Side-chain edits in a nanobody against a Glycomyces tetratricopeptide repeat protein

The target is a tetratricopeptide repeat protein from Glycomyces.

Target sequence: MRYENITDDQIAAFIDSDARPRQIPEETRRLRDAEEMLALKDPLGALQFLAPLLRDHPDHPDVMLVAARAYFKSAQLNRALELTEKMVEANPADFYARLLLGRTLQRMGRAEEARGHLRMVNEIAE

Starting nanobody, numbered sequentially along the chain: QVQLVESGGGLVQAGGSLRLSCAASGFTKSILITAWYRQAPGKQRELVAAITSFGGTWYADFVKGRFTISRGNAKNTVYLQMNSLSVEDTAVYYCATAAVTSSGRFTATWGQGTQVTVSS

The predicted pose of the binder on its target:
């Protein structure tokens, strides 16, 4: 099987078929960089890239999820909880938001509240 | 492993409408860009429309005004609403994404395609 990694130039060409190199849109670049910082285990660095996105796109699902992951990994559990509750309320079928919500509640010592969320997620995964 | 599933293709009369869907599964990371391509027999594959994760859109000149690309609320799903279809729109339509991998790099993923056939 053969596959390719997309570079910044390929992403720009993906949007623009004139074949000239173009920069990836700013908001998309920031989200990419935040994801890269999380992969490098630097959640505080991810939050720095996310700050303008959180200000300008506070209800954007991808921004909320990446931010919630960064808050969880940096032990800012109240902020992670706030975002994951908002995400689950907006989409009750959001498997990953519900998983993160449950794990956040566990780390906060709110095991009874977490049990319902984690049971639903775990039973589907069994 | 990221998988893309297209749906919504089929046979439609000229002047009619179809809505194509591209649902992504297996993502735990951000999808940055989703695009629709099409390929008619004997022709090169061509970009039809694209949307960024922030809602920026692009349309090829030949489809501007007739098609609308959009993102769904609840899932990594992208739609292509196709109105005022003509025989020239007959093709296999593919969706493709640029998404972040587990290594922090980006990769393109392509769907298997869905056939759109417009009869006169």
């Amino acid at each position: 099987m053969r596959y390719e990694n997309i570079t910044d130039d390929q992403i720009a060409a993906f949007i623009d078929s004139d074949a000239r190199p173009r920069q990836i849109p700013e908001e998309t670049r920031r989200l990419r960089d935040a994801e890269e910082m999380l992969a490098l285990k630097d959640p505080l660095g991810a939050l720095q890239f996310l700050a303008p996105l959180l200000r300008d796109h506070p209800d954007h699902p991808d921004v909320m999820l990446v931010a919630a992951r960064a808050y969880f990994k940096s032990a800012q559990l109240n902020r992670a909880l706030e975002l994951t509750e908002k995400m689950v309320e907006a989409n009750p079928a959001d498997f990953y938001a519900r998983l993160l919500l449950g794990r956040t509640l566990q780390r906060m010592g709110r095991a009874e509240e977490a049990r319902g969320h984690l049971r639903m997620v775990n039973e589907i995964a069994e | 492993q990221v998988q893309l599933v297209e749906s919504g293709g089929g046979l439609v009369q000229a002047g009619g409408s179809l809505r194509l869907s591209c649902a992504a599964s297996g993502f735990t990371k951000s999808i940055l860009i989703t695009a629709w391509y099409r390929q008619a027999p004997g022709k090169q594959r061509e970009l039809v429309a694209a949307i960024t994760s922030f809602g920026g859109t692009w349309y090829a000149d030949f489809v501007k005004g007739r098609f609308t690309i959009s993102r769904g609320n609840a899932k990594n799903t992208v739609y292509l609403q196709m109105n005022s279809l003509s025989v020239e729109d007959t093709a296999v339509y593919y969706c493709a994404t640029a998404a972040v991998t587990s290594s922090g790099r980006f990769t393109a993923t392509w769907g298997q395609g869905t056939q759109v056939t417009v009869s006169s």

All structures and binding outcomes here are computed, and none has been measured.

The first mutant is Ser53→His in the nanobody's CDR2, where the serine makes a backbone hydrogen bond to target His60. Predicted affinity decreases relative to the starting design, which remains the running best. No reliable binding pose emerges, but a bulky ring may crowd the close approach that this bond requires.

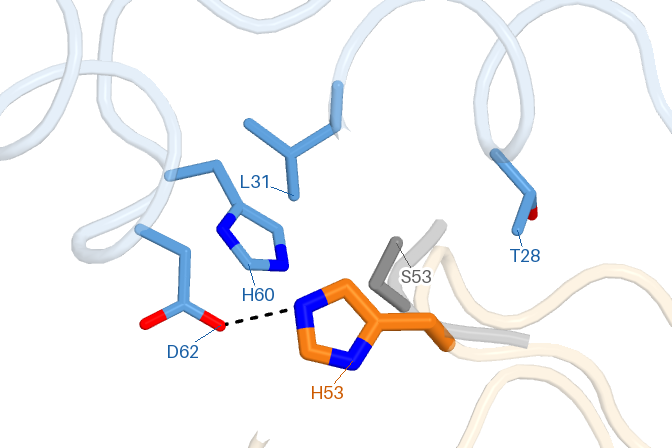
Ser53→His, with the old side chain in gray, the new one in orange, and target Thr28, Leu31, His60 and Asp62 in blue. Here and below, any dashes link polar atoms that lie close in one sampled model; the text follows the consensus of the predictions, so the two can differ.

Next comes Phe54→Trp/Thr97→Ile. Phe54, in CDR2, nestles among target Glu27, Thr28, Leu31, Leu53, His57, His60 and Val63, while Thr97, in CDR3, grazes target Phe14. The pair underperforms badly in silico and cannot be placed with confidence. Tryptophan may be too large for the pocket, although the two edits cannot be judged separately.

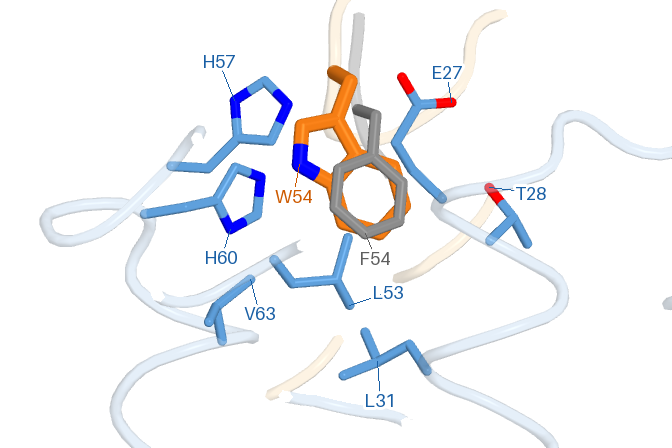
Phe54→Trp among target residues including Leu31, Leu53, His57 and His60.

Phe54→Leu changes that same pocket-filling residue alone. It is predicted to be very harmful, and its pose is uncertain. Leucine is still hydrophobic, so the pocket probably needs the size and flat face of the phenyl ring as well.

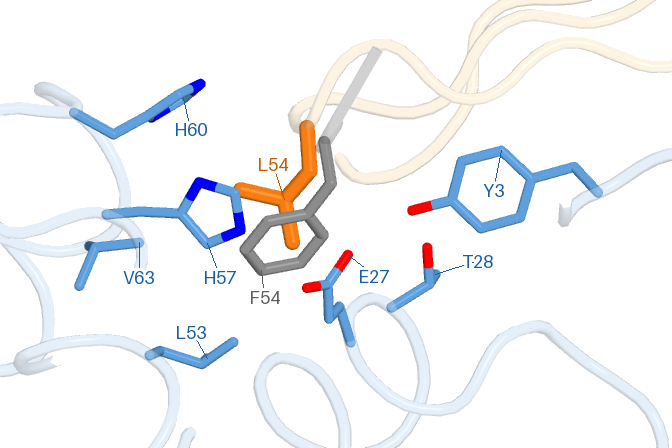
Phe54→Leu with target Thr28, Leu53, His57, His60 and Val63.

Thr52→Pro replaces a CDR2 residue that brushes target Ile15, Pro25 and Thr28. The edit is computed to be unfavorable, with no dependable pose. Proline restricts the backbone and removes its amide hydrogen, which could distort the loop carrying the nanobody's Ser53 and Phe54.

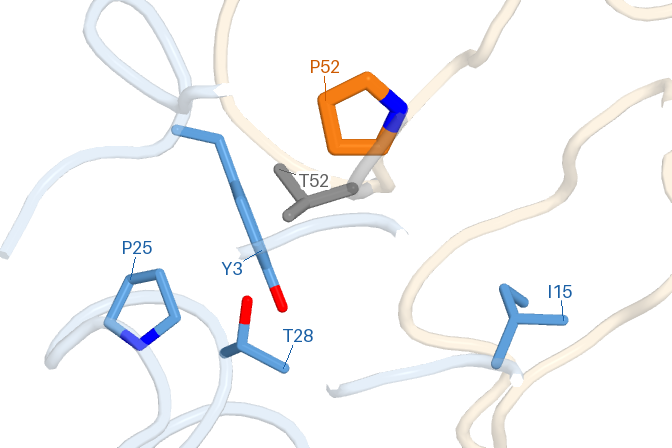
Thr52→Pro with target Tyr3, Ile15, Pro25 and Thr28.

Phe106→Leu lies in CDR3. The phenylalanine rests against target Ile6, Ile11 and Arg32, and its backbone hydrogen-bonds to that of Ile6. Predicted affinity increases, and this mutant becomes the running best.

Leu106 only skims target Asp8, and the whole nanobody shifts. Its Phe27 gains a backbone hydrogen bond to target Tyr96, and its Val100 meets target Glu36. Meanwhile its Tyr37, Trp58 and Ala108 lose their packing against target Phe14, Ile15 and Ile6, respectively. Local contacts do not explain the gain, but the smaller side chain may permit a better overall fit.

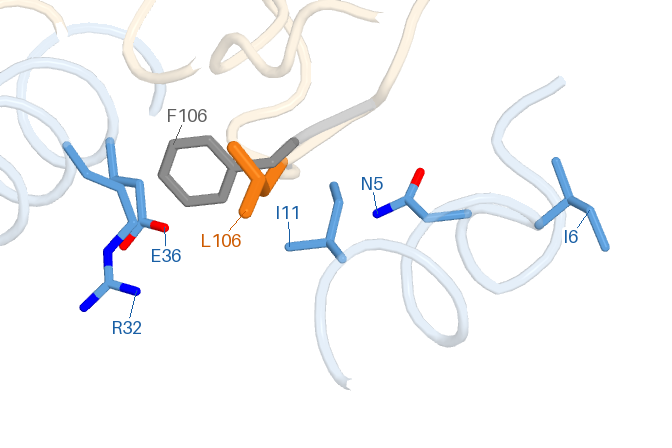
Phe106→Leu with target Asn5, Ile6, Ile11, Arg32 and Glu36.

With Leu106 carried forward, Phe54→Ser replaces the ring that still sits among target Leu31, Leu53, Val63 and their neighbors. This is expected to hurt greatly. No trustworthy pose results, but a small polar side chain would presumably leave most of the pocket empty.

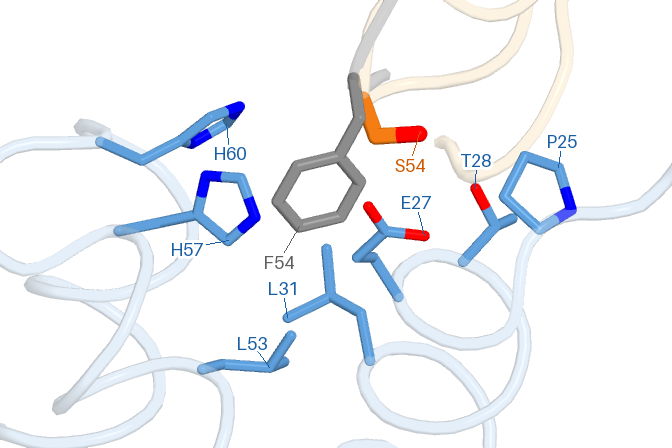
Phe54→Ser, overlaid on the earlier pose, with target Leu31, Leu53, His57 and His60.

Leu32→Tyr alters a CDR1 residue lying against Leu31 and Arg32 on a target helix. Predicted affinity decreases sharply, and the binding mode is unresolved. The space along the helix may suit a compact hydrophobic group better than a long ring with a polar tip.

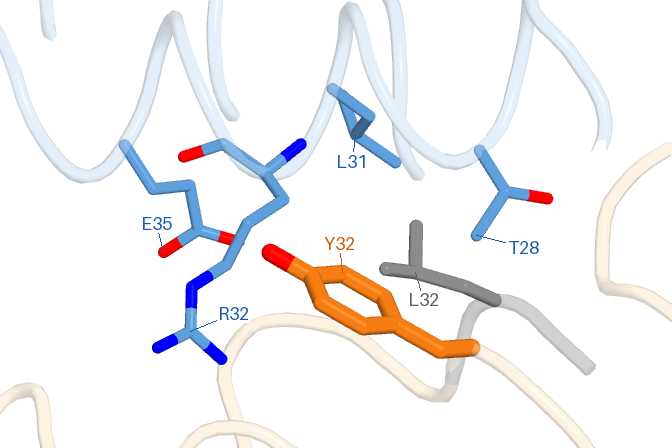
Leu32→Tyr with target Thr28, Leu31, Arg32 and Glu35.

Trp58→His/Ser103→Phe changes two lightly engaged residues: Trp58 in CDR2 just reaches target Gln23, and Ser103 in CDR3 just reaches target Ala39. The combination is computed to be strongly unfavorable and yields no clear pose. Such faint contacts do not account for the loss, and either edit could be responsible.

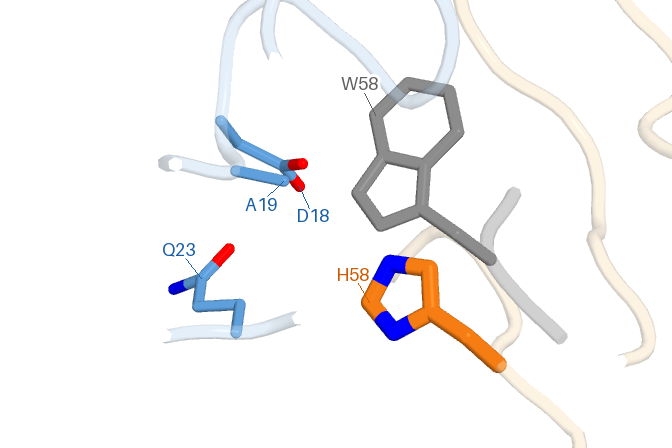
Trp58→His with target Asp18, Ala19 and Gln23.

In Thr28→Trp/Trp58→Arg, the old CDR1 threonine grazes target Tyr96, and Trp58 has the same glancing contact with target Gln23. This mutant underperforms by a wide margin in silico, without a convincing pose. Both mutants that replace Trp58 fare poorly, so it may support the nanobody's own structure, but each carries a second edit that clouds the inference.

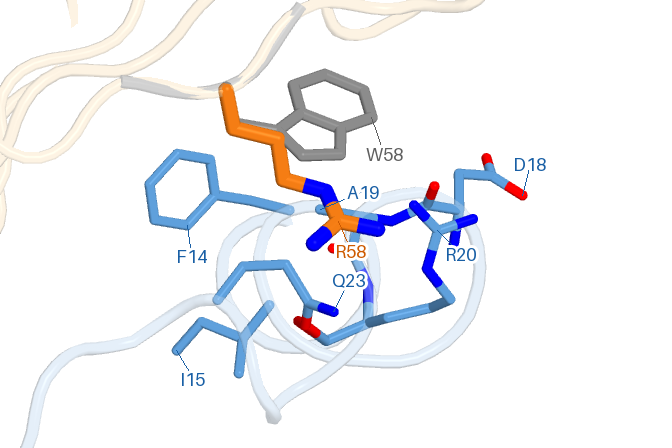
Trp58→Arg, overlaid on the earlier pose, with target Phe14, Ile15, Asp18, Arg20 and Gln23.

Phe54→Arg/Arg105→His pairs the pocket residue with a CDR3 arginine that has no lasting target contact. The edits are predicted to be very harmful, and the complex is poorly defined. Burying a charge among target Leu31, Leu53 and Val63 is a plausible cause, though the edit at 105 may contribute.

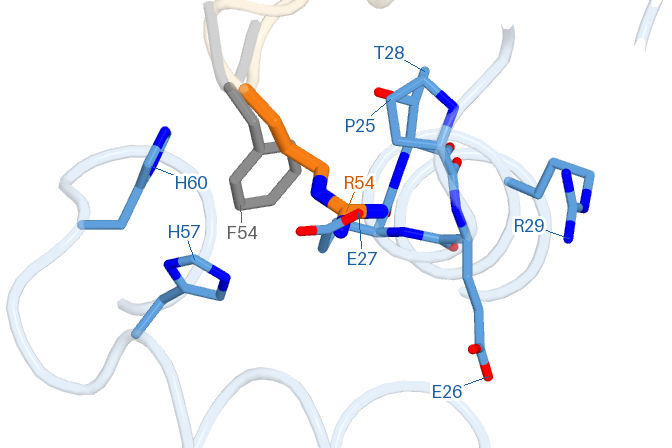
Phe54→Arg, overlaid on the earlier pose, with target Glu27, Thr28, His57 and His60.

Gly56→Ser/Thr107→Ser edits CDR2 and CDR3 at positions that make no consistent contact with the target. It outperforms the running best in silico, so both serines are carried forward with Leu106. Ser56 now brushes target Pro25 and Ser107 brushes target Asn5 and Ile6, while the hydrogen bond from nanobody Phe27 to target Tyr96 disappears. Small polar groups may suit these edges of the interface or adjust the loops, but neither edit can be credited alone.

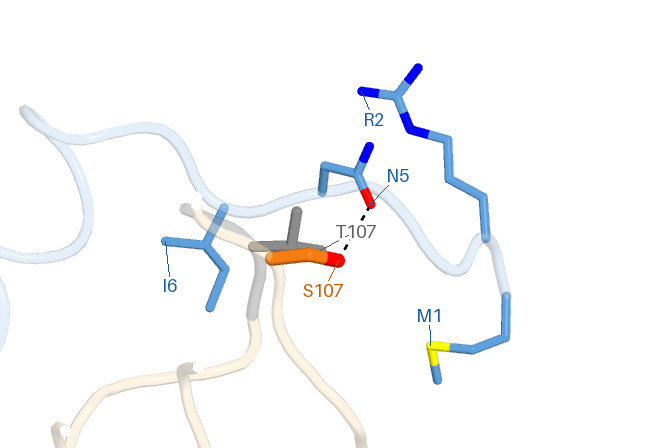
Thr107→Ser with target Met1, Arg2, Asn5 and Ile6.

Ile31→Asp/Phe54→Ile changes a CDR1 residue that lightly touches target Asp62, together with the ring in the pocket. Predicted affinity decreases steeply, and no pose can be trusted. The new aspartate may repel target Asp62, and isoleucine may fill the pocket poorly, as leucine seems to. Their shares of the loss are unknown.

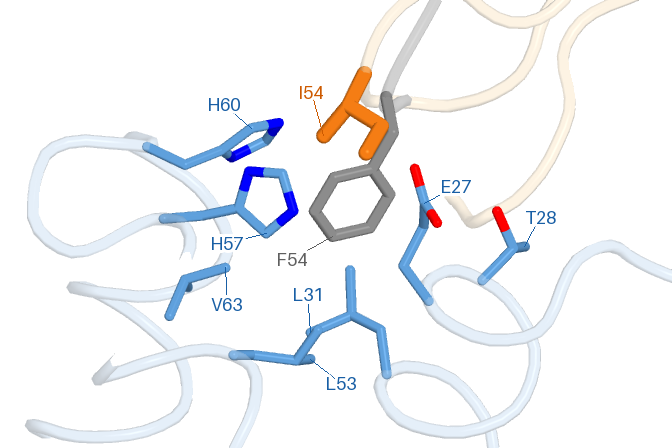
Phe54→Ile, overlaid on the earlier pose, with target Leu31, Leu53, His60 and Val63.

Ser102→Val, in CDR3, replaces a residue that skims target Ala39. It is predicted to be harmless but no improvement, and the running best keeps its serine. Valine finds no stable partner on the target, so its added hydrophobic surface probably goes unused.

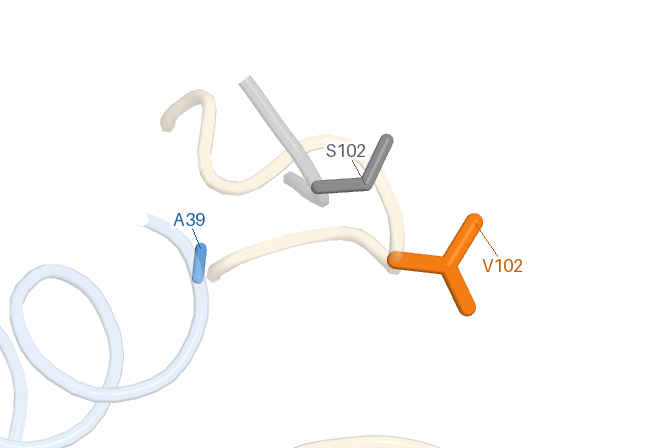
Ser102→Val with target Ala39.

Leu32→Asp returns to the CDR1 leucine, which now lies against target Thr28, Leu31 and Arg32. The edit is expected to hurt severely, and the pose becomes uncertain. Although target Arg32 offers an opposite charge, aspartate probably sacrifices nonpolar packing and is costly to strip of water. Taken with the tyrosine result, this suggests that both shape and hydrophobicity matter here.

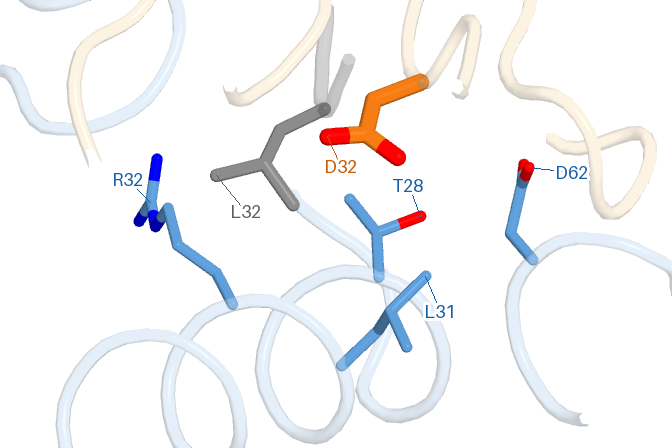
Leu32→Asp with target Thr28, Leu31, Arg32 and Asp62.

Lys29→Ser changes a CDR1 lysine that leans on target Glu35. The edit is computed to be favorable and joins the running best. Ser29 makes only slight contact with target Glu35 and Arg69. In the starting design the lysine lies near the positive charge of that arginine, so relief of repulsion may outweigh the lost packing.

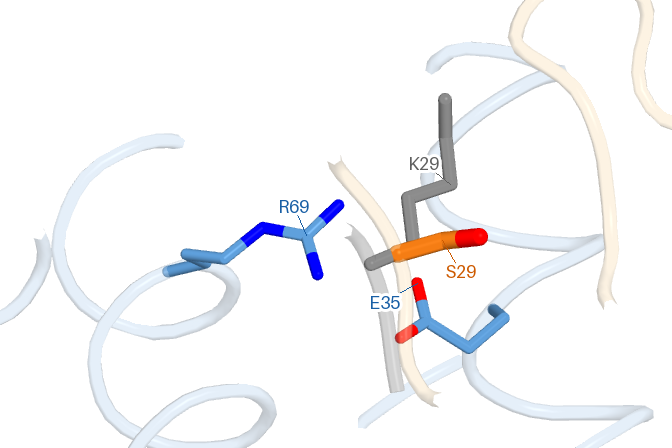
Lys29→Ser with target Glu35 and Arg69.

Ala35→Gly removes a CDR1 methyl group that meets target Phe14 in the starting design but has no persistent target contact in the running best. Predicted affinity is essentially unchanged, and alanine stays. Glycine makes no regular contact either, suggesting that this position contributes little in the current pose.

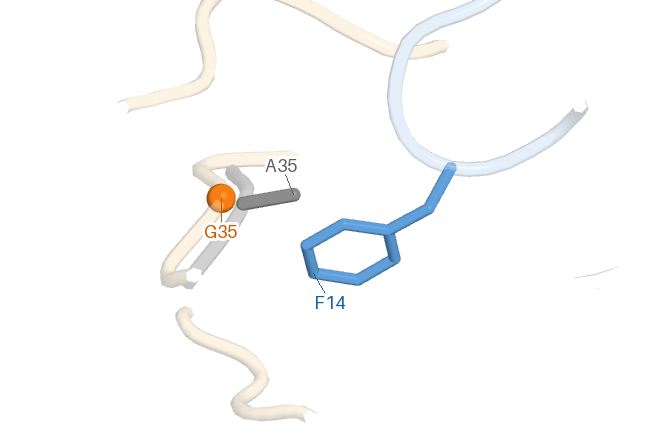
Ala35→Gly with target Phe14.

Ala98→Trp/Ala108→Tyr enlarges two CDR3 residues. Ala98 sits against target Phe14, which Ala108 only grazes. The mutant underperforms in silico and is set aside. Trp98 now packs against target Ile11 and Tyr108 against target Gln10. Elsewhere, nanobody Thr28 meets target Tyr96, and nanobody Lys75 forms a salt bridge with target Asp62. These added contacts do not explain the decline, though the large rings may disrupt the close fit at target Phe14.

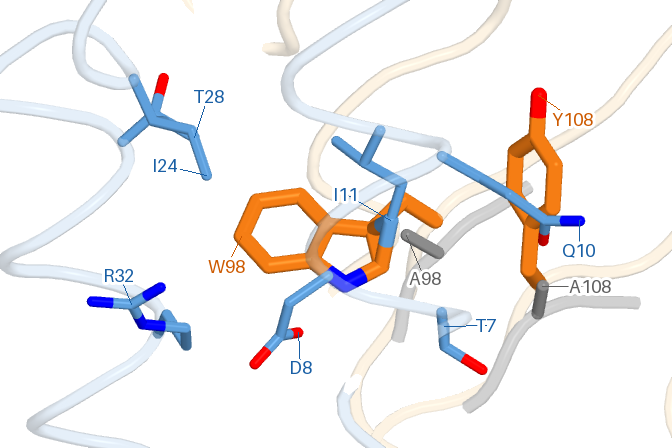
Ala98→Trp/Ala108→Tyr with target residues including Gln10, Ile11, Thr28 and Arg32.

The best design overall carries Lys29→Ser/Gly56→Ser/Phe106→Leu/Thr107→Ser. It far outperforms the starting design in silico, and its interface is predicted with moderate confidence.

Final sequence: QVQLVESGGGLVQAGGSLRLSCAASGFTSSILITAWYRQAPGKQRELVAAITSFGSTWYADFVKGRFTISRGNAKNTVYLQMNSLSVEDTAVYYCATAAVTSSGRLSATWGQGTQVTVSS

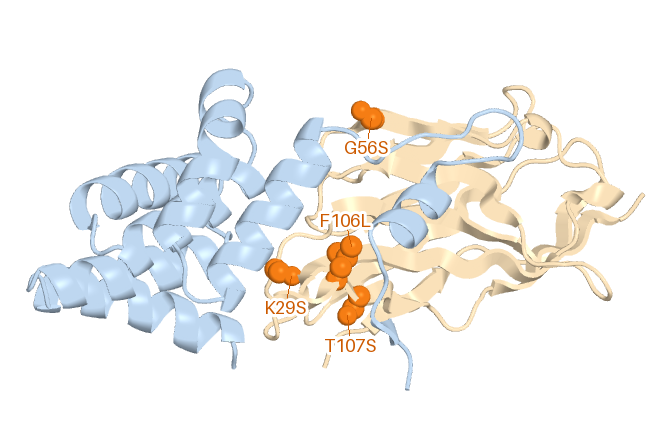
The final complex, with the target in pale blue, the nanobody in pale orange and the side chains that differ from the start as orange spheres.

Against this target, the predictions most clearly favor phenylalanine at nanobody position 54, in the pocket lined by target Leu31, Leu53, His57, His60 and Val63. Leucine and serine there are each predicted to be very harmful, as are the double mutants carrying tryptophan, arginine or isoleucine. The predictions also favor leucine over tyrosine or aspartate at nanobody position 32, against target Leu31 and Arg32. In CDR2 they prefer threonine to proline at 52, and serine to histidine at 53, where a backbone hydrogen bond reaches target His60.

The rest of the modelled interface uses small or aliphatic side chains. Nanobody Ser30 hydrogen-bonds to target Glu35, Ile33 covers target Ile11 and Phe14, Ala98 meets target Phe14, and Val100 lies along target Arg32, Glu35 and Glu36, although none of these four is varied alone. At nanobody position 106, leucine is favored over phenylalanine and ends up against target Ile11.

Around the rim, the predictions favor serine over lysine at nanobody position 29, near target Arg69, and serines at 56 and 107 as a pair. They argue against placing large aromatics at 98 and 108 together and, more tentatively, against replacing the nanobody's Trp58.